The target is a phage head-tail adapter protein, or possibly one domain of it.

Target sequence: MINITKKLRHLVEVYGMSTTTNSLGENDSTPQLLKKAYCEIIPLNSSVKDGKANTENNQHQFKFTFRIKSIQGIKKDWFFLFEDLKYQVIYFNRDFKDNQFMEVFCIRTEE

Starting minibinder: NIYHDKDARKLVSKALKKGYSKSEAKQVAKKFAKKNGMDKDDADPLVEVVIELFEMRKAELAQ

Co-folded model of the target and the binder:
């Protein structure tokens, strides 16, 4: 059995969005640090010998793998910070029947 | 570096600077994990990394 610490070795900051309403009824949505969690981060590359070369939507895309308990409540407006870079959630896979891990697909935003 | 965890390295540096024992360094890592909402399955690896790195750097200082 592979040691989970050796696979999920990157500790990242997990941000959700918090919505507040002021006394004038105006809504503000701000990033809120929810927790830190370990994950595996794998860059995605569309350049595959047996596959099609497709770079339009694959630039700066990354697969984050978390233990499912670490990332409960994930939404598409969440993002992760790692080494001062922001990774915006695009989508995630929720259909794991043996459900120990969650795969979260992100795009790194340029700053 | 075997461990790329910036937070673990920071905790170890602080513990070494304060002259902490292995047990005290362990407690620092546990408090950090609790403060950052880490469940047991994430907290335990963090604590393990901190302890391993603490002993390694302590041995380096002793040469």
């Amino acid at each position: 059995m592979i040691n989970i610490t050796k696979k999920l070795r990157h500790l990242v900051e997990v941000y959700g969005m918090s919505t507040t309403t002021n006394s004038l009824g105006e809504n503000d949505s701000t990033p809120q640090l929810l927790k830190k969690a370990y994950c595996e981060i794998i860059p995605l590359n569309s350049s595959v010998k047996d596959g099609k070369a497709n770079t339009e939507n694959n630039q700066h895309q990354f697969k984050f793998t978390f233990r499912i308990k670490s990332i409960q409540g994930i939404k598409k407006d969440w993002f992760f910070l790692f080494e001062d870079l922001k990774y915006q959630v695009i989508y995630f896979n929720r259909d794991f029947k043996d459900n120990q891990f969650m795969e979260v697909f992100c795009i790194r935003t340029e700053e | 570096n075997i461990y790329h965890d910036k937070d673990a390295r920071k905790l170890v540096s602080k513990a070494l600077k304060k002259g902490y024992s292995k047990s005290e360094a362990k407690q620092v890592a546990k408090k950090f994990a609790k403060k950052n909402g880490m469940d047991k399955d994430d907290a335990d690896p963090l604590v393990e990394v901190v302890i391993e790195l603490f002993e390694m750097r302590k041995a380096e200082l002793a040469q």

All structures and binding outcomes here are computed predictions, and none was measured.

The first trial gave the binder glutamate in place of Asp39 and isoleucine in place of Val49. The predicted interface was about as stable as before, so the starting design remained the current lead. Glu39 traded a salt bridge with the target's Arg67 for contact with its Lys69 and Ser70. Ile49 only grazed target Tyr38, whose backbone lost a hydrogen bond from binder Asp42.

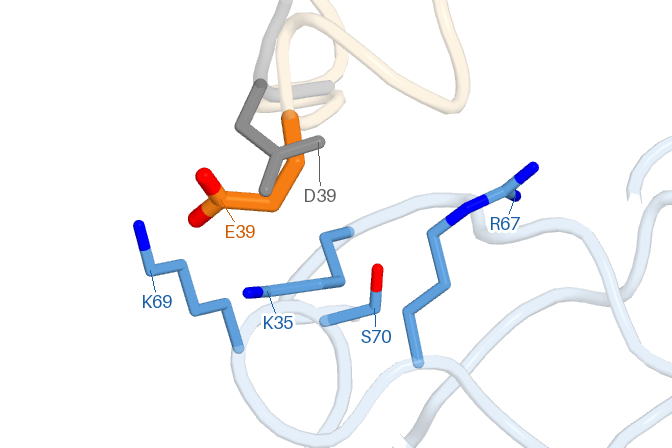
Glutamate in place of Asp39, with the old side chain gray, the new one orange, and target Lys35, Arg67, Lys69 and Ser70 blue. In every panel, a dashed line is a polar contact in that particular model; the text counts only contacts that most of the models share.

Next, the binder received glycine in place of Lys6 and methionine in place of Asn36. Predicted binding was severely impaired, with no reliable placement on the target. Binder Asn36, in the second helix, had rested against target Lys36 and shared a backbone hydrogen bond with it. Methionine may have disturbed that fit, or glycine may have loosened the first helix.

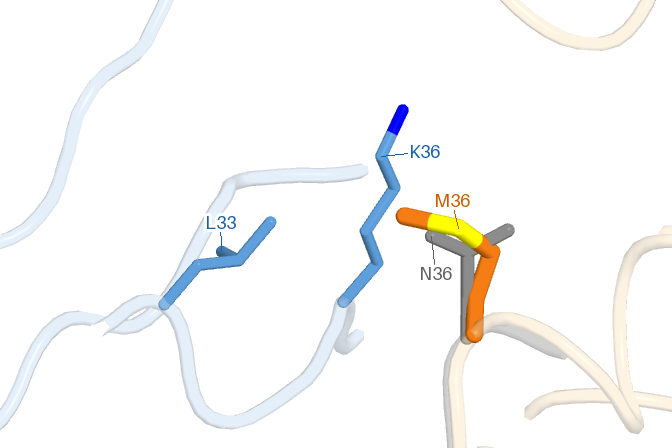
Methionine in place of Asn36, overlaid on the earlier pose beside target Leu33 and Lys36.

With histidine in place of Asp39 and threonine in place of Asp42, the computed binding outlook was strongly negative, and no convincing complex formed. Both aspartates had made salt bridges with target Arg67, and Asp42, in the third helix, also hydrogen-bonded to the target's Ser70 and Tyr38 backbone. Disturbing both at once may have cost too much.

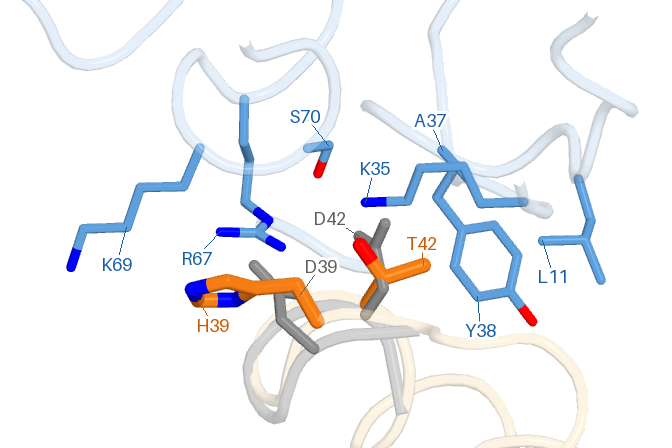
Histidine in place of Asp39 and threonine in place of Asp42, overlaid on the earlier pose near target Tyr38, Arg67 and Ser70.

After a trial of leucine in place of Phe32 and glutamate in place of Asp42, predicted affinity was far lower, and the binder's position became uncertain. Glutamate kept the charge, but its extra length may have spoiled the aspartate's hydrogen bonds. The loss of the Phe32 ring, which had lain against target Lys36, could also have contributed.

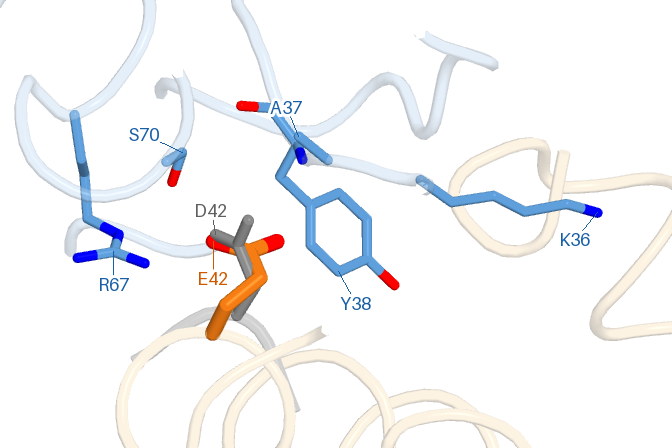
Glutamate in place of Asp42, overlaid on the earlier pose near target Tyr38, Arg67 and Ser70.

Arginine in place of Lys31, together with tyrosine in place of Pro45, was a predicted improvement, and both entered the current lead. Position 31 made no lasting target contact either way. In the third helix, proline had touched only target Thr5, while the larger tyrosine also reached target Tyr38, making it the likelier contributor. The binder shifted too, and its Asp39 gained a hydrogen bond to target Ser70.

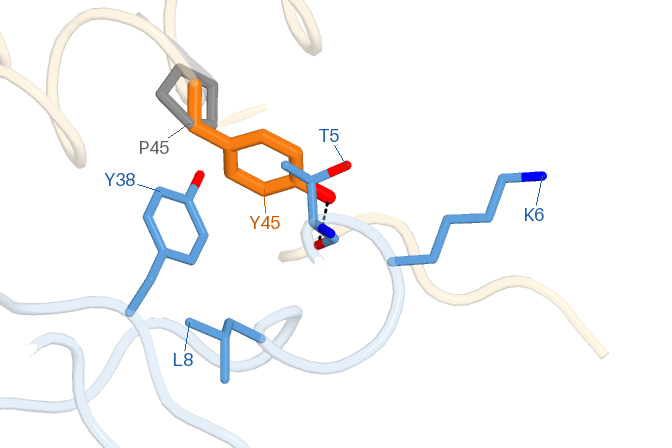
Tyrosine in place of Pro45, with target Thr5, Lys6, Leu8 and Tyr38.

For asparagine in place of Gly37 and phenylalanine in place of Leu46, the direction of predicted binding was upward, and both were carried forward. The loop glycine had only brushed target Lys35, whereas asparagine settled against it and hydrogen-bonded to the backbone of target Leu34. Phe46 kept leucine's contact with target Tyr38 and added target Leu11, plausibly covering more hydrophobic surface. Either mutation could explain the gain.

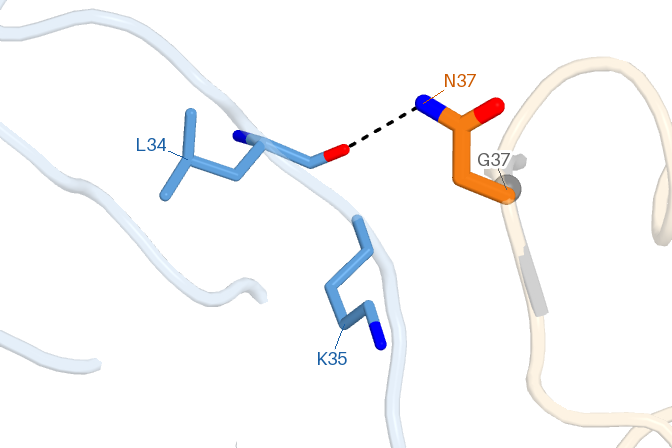
Asparagine in place of Gly37, with target Leu34 and Lys35.

With tyrosine in place of Lys6 and tryptophan in place of Asp41, the modelled interface was about as stable as the current lead's, and neither was kept. Position 6 stayed out of steady contact. Trp41 still leaned on target Arg67 and also reached target Thr5, but the added contact brought no evident benefit.

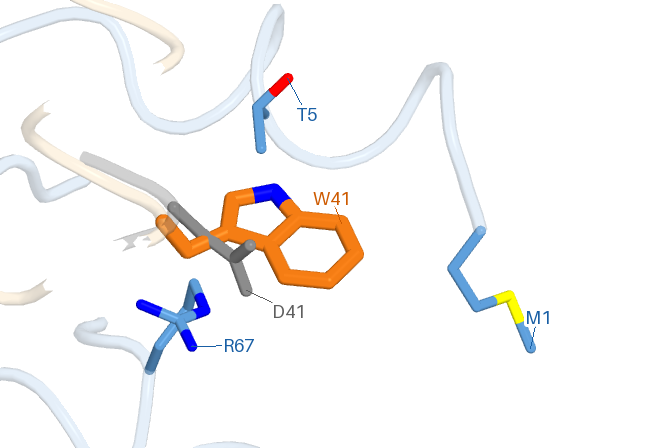
Tryptophan in place of Asp41, with target Met1, Thr5 and Arg67.

The binder then received glutamine in place of Asp39 and isoleucine in place of Val49. There was no net effect on predicted binding, so the current lead stood. Gln39 lay against target Lys69 and Ser70 as aspartate had, suggesting that this loop position did not need a charge. Ile49 made fuller contact with target Tyr38, to no apparent advantage.

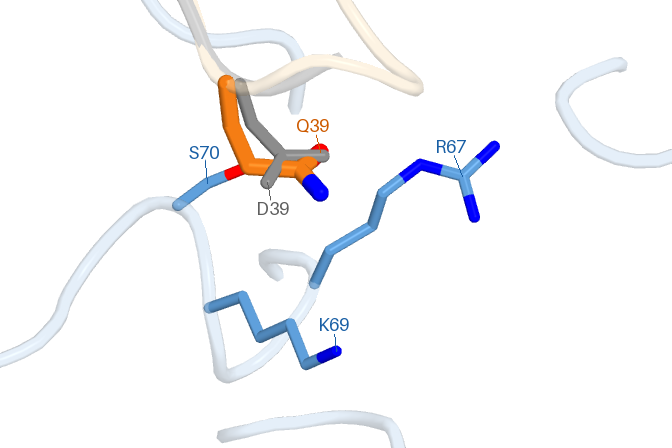
Glutamine in place of Asp39, with target Arg67, Lys69 and Ser70.

For tyrosine in place of Met38 and leucine in place of Asp39, the predicted outlook was sharply negative, with no dependable bound arrangement. The flexible methionine had nestled among the target's Leu11, Lys36 and Tyr38, where a rigid ring may not fit. Leucine may also have been a poor neighbour for the target's polar Lys69 and Ser70.

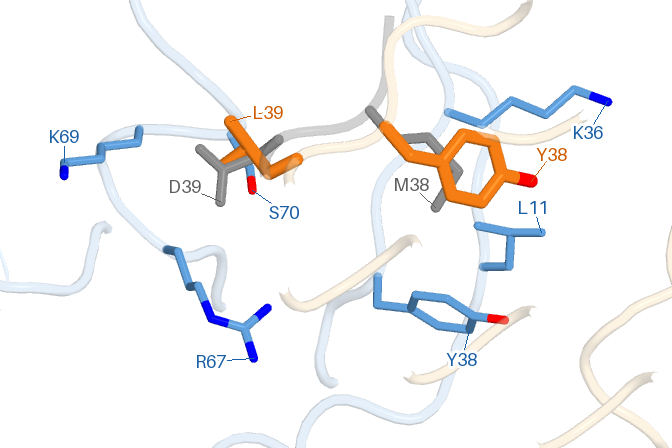
Tyrosine in place of Met38 and leucine in place of Asp39, with target Leu11, Lys36, Tyr38, Lys69 and Ser70.

With phenylalanine in place of Asp5 and asparagine in place of Lys6, the expected affinity was lower. Asp5, in the loop before the first helix, had hydrogen-bonded to target Tyr38. Neither new residue held a steady contact, so the binder apparently gave up that bond for nothing in return.

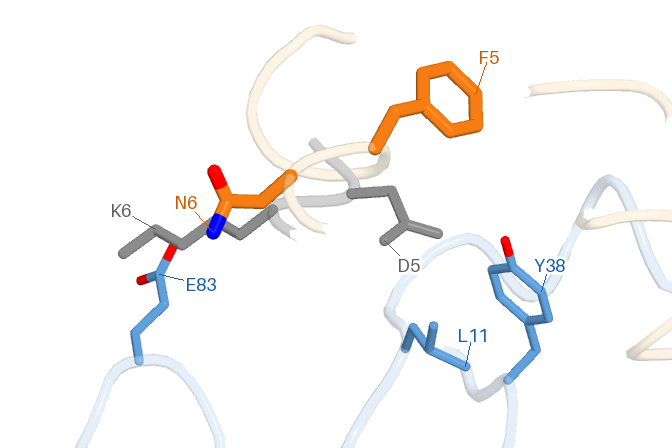
Phenylalanine in place of Asp5 and asparagine in place of Lys6, with target Leu11, Tyr38 and Glu83.

Glutamate in place of Asp5, paired with valine in place of Tyr45, was a large predicted setback that left the binding mode unresolved. Both replaced residues had engaged target Tyr38. Valine lacks tyrosine's reach and is less comfortable in a helix, while glutamate may have been too long for the old hydrogen bond. The trial could not separate these effects.

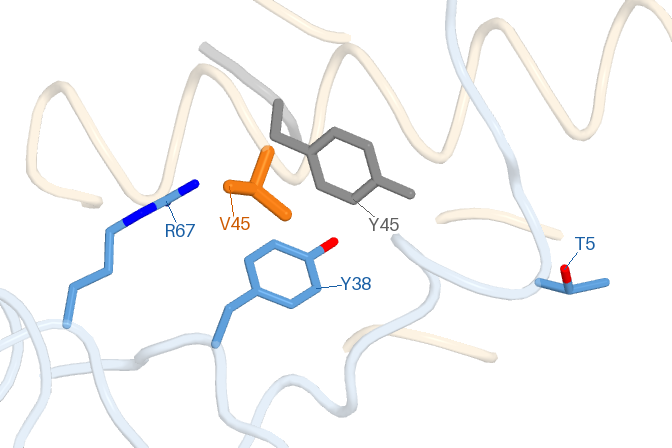
Valine in place of Tyr45, with target Thr5, Tyr38 and Arg67.

Aspartate in place of Phe32 and asparagine in place of Asp39 moved predicted binding in neither direction, leaving the current lead unchanged. Asn39 hydrogen-bonded to target Ser70, while binder positions 32 and 38 both lost their packing against target Lys36. That packing may have been dispensable, or the new bond may have offset its loss.

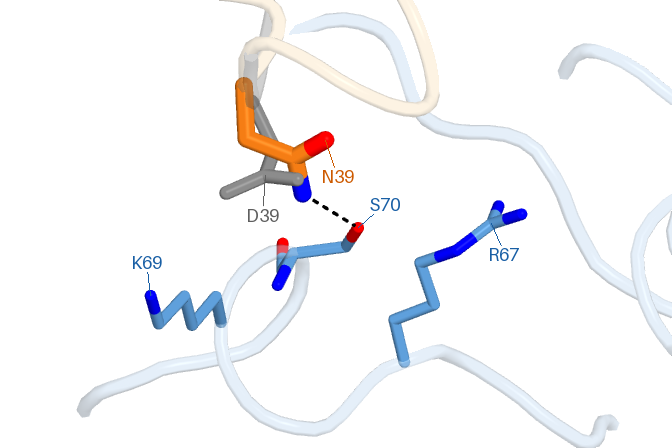
Asparagine in place of Asp39, with target Arg67, Lys69 and Ser70.

With threonine in place of Asp5 and serine in place of Asp42, the computed interface was roughly as stable as before, and neither was adopted. Thr5 lost the hydrogen bond to target Tyr38 and only skimmed target Leu11. Ser42 gave up the target's Arg67 and Ser70 but still bonded to its Tyr38 backbone, suggesting that the salt bridge was not essential in this design.

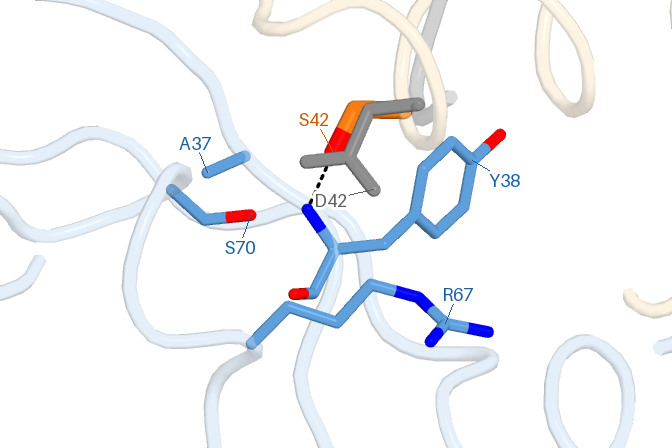
Serine in place of Asp42, with target Ala37, Tyr38, Arg67 and Ser70.

The next trial changed the binder with valine in place of Phe46 and tryptophan in place of Val49. Predicted binding was impaired. Val46 still met target Tyr38 but no longer reached target Leu11, and Trp49, for all its bulk, hardly met that tyrosine. A ring one helical turn along seemed no substitute for one at position 46.

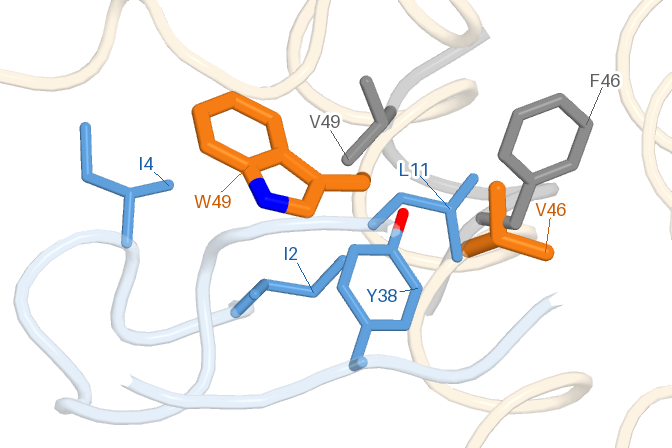
Valine in place of Phe46 and tryptophan in place of Val49, with target Ile2, Ile4, Leu11 and Tyr38.

For serine in place of Asp5 and arginine in place of Lys6, the predicted outlook was positive, and both joined the current lead. Ser5 exchanged the hydrogen bond to target Tyr38 for packing against target Leu11. Where lysine had made no steady contact, Arg6 formed a salt bridge with target Asp84. Arginine's reach and the removal of a neighbouring negative charge may both have suited this acidic loop of the target.

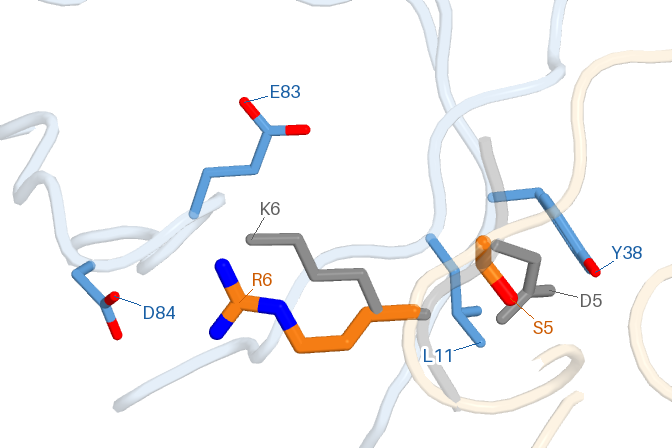
Serine in place of Asp5 and arginine in place of Lys6, with target Leu11, Tyr38, Glu83 and Asp84.

After a trial of glutamate in place of Tyr3 and asparagine in place of Asp42, predicted affinity was about the same, and the current lead stayed. Tyr3 had lain against the target's Arg9 and His10 and hydrogen-bonded to its Glu83, whereas Glu3 only brushed the first two. Asn42 lost the salt bridge but preserved the hydrogen bonds to the target's Ser70 and Tyr38 backbone. The contacts do not explain why losing the tyrosine cost so little.

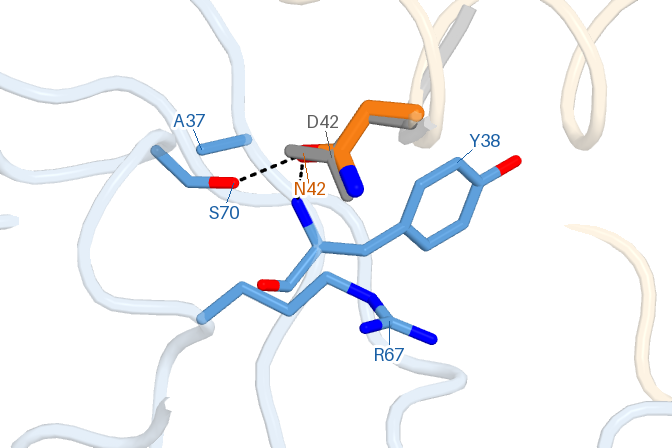
Asparagine in place of Asp42, with target Ala37, Tyr38, Arg67 and Ser70.

Asparagine in place of Phe46, along with lysine in place of Glu52, was a predicted setback. Position 52 had no lasting contact before or after. Asn46 touched and hydrogen-bonded to target Tyr38, but both it and binder Ser5 were out of contact with target Leu11. The polar bond apparently could not make up for the lost hydrophobic cover.

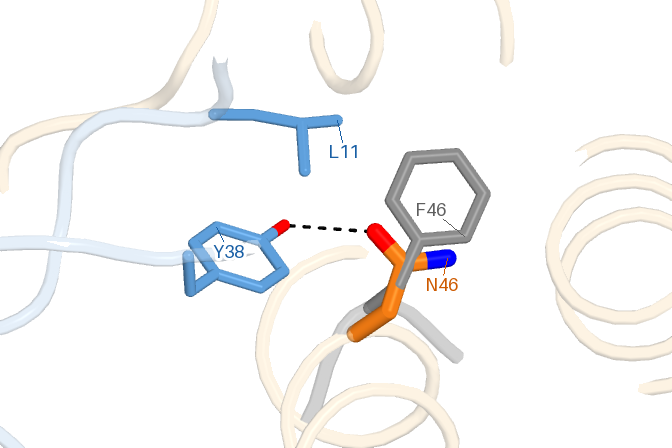
Asparagine in place of Phe46, with target Leu11 and Tyr38.

With tyrosine in place of Phe32 and phenylalanine in place of Asn37, predicted binding moved downward. Tyr32 hydrogen-bonded to target Lys36, and Phe37 spread across the target's Leu11, Lys36, Ala37 and Tyr38, abandoning the bond to its Leu34 backbone. The binder shifted, and its Met38 lost hold of target Lys36 and Tyr38, so the new ring may have displaced a better-fitting neighbour.

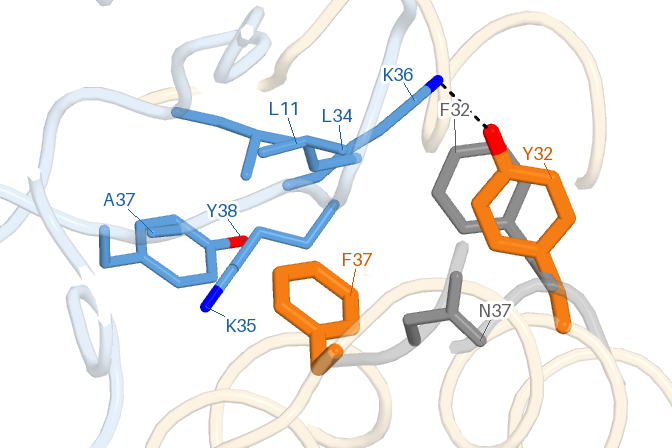
Phenylalanine in place of Asn37 and tyrosine in place of Phe32, with target Leu11 and Leu34 through Tyr38.

The best design overall carried Ser5, Arg6, Arg31, Asn37, Tyr45 and Phe46, and was predicted to bind far better than the starting design, through a confidently modelled interface.

Final sequence: NIYHSRDARKLVSKALKKGYSKSEAKQVAKRFAKKNNMDKDDADYFVEVVIELFEMRKAELAQ

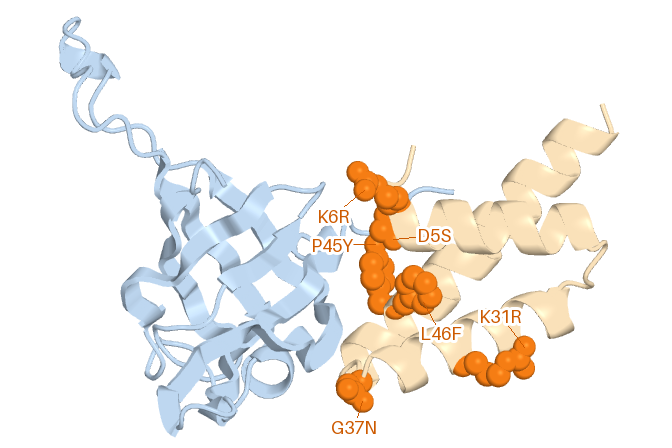
The whole final complex, with the target pale blue, the binder pale orange and the side chains that differ from the start as orange spheres.

For this target, the predictions favor a binder that covers its Leu11 and Tyr38, using aromatic rings at binder positions 45 and 46 and a flexible methionine at 38. Around that patch, they favor hydrogen bonds to the target's strand backbone, from binder Asn36, Asn37 and a short polar residue at 42, where aspartate, asparagine and serine all served. A small polar residue at binder position 5, with arginine at 6 facing target Asp84, was also favored. Binder position 39 accepted several acidic or amide side chains, and extra bulk at 41 or 49 brought no evident gain.

The predictions argue against small replacements for the binder's rings at 45 and 46, aromatic residues at 5, 37 or 38, methionine at 36, and threonine or glutamate at 42. Because every mutation was tried with a partner, each of these single-position preferences remains an inference.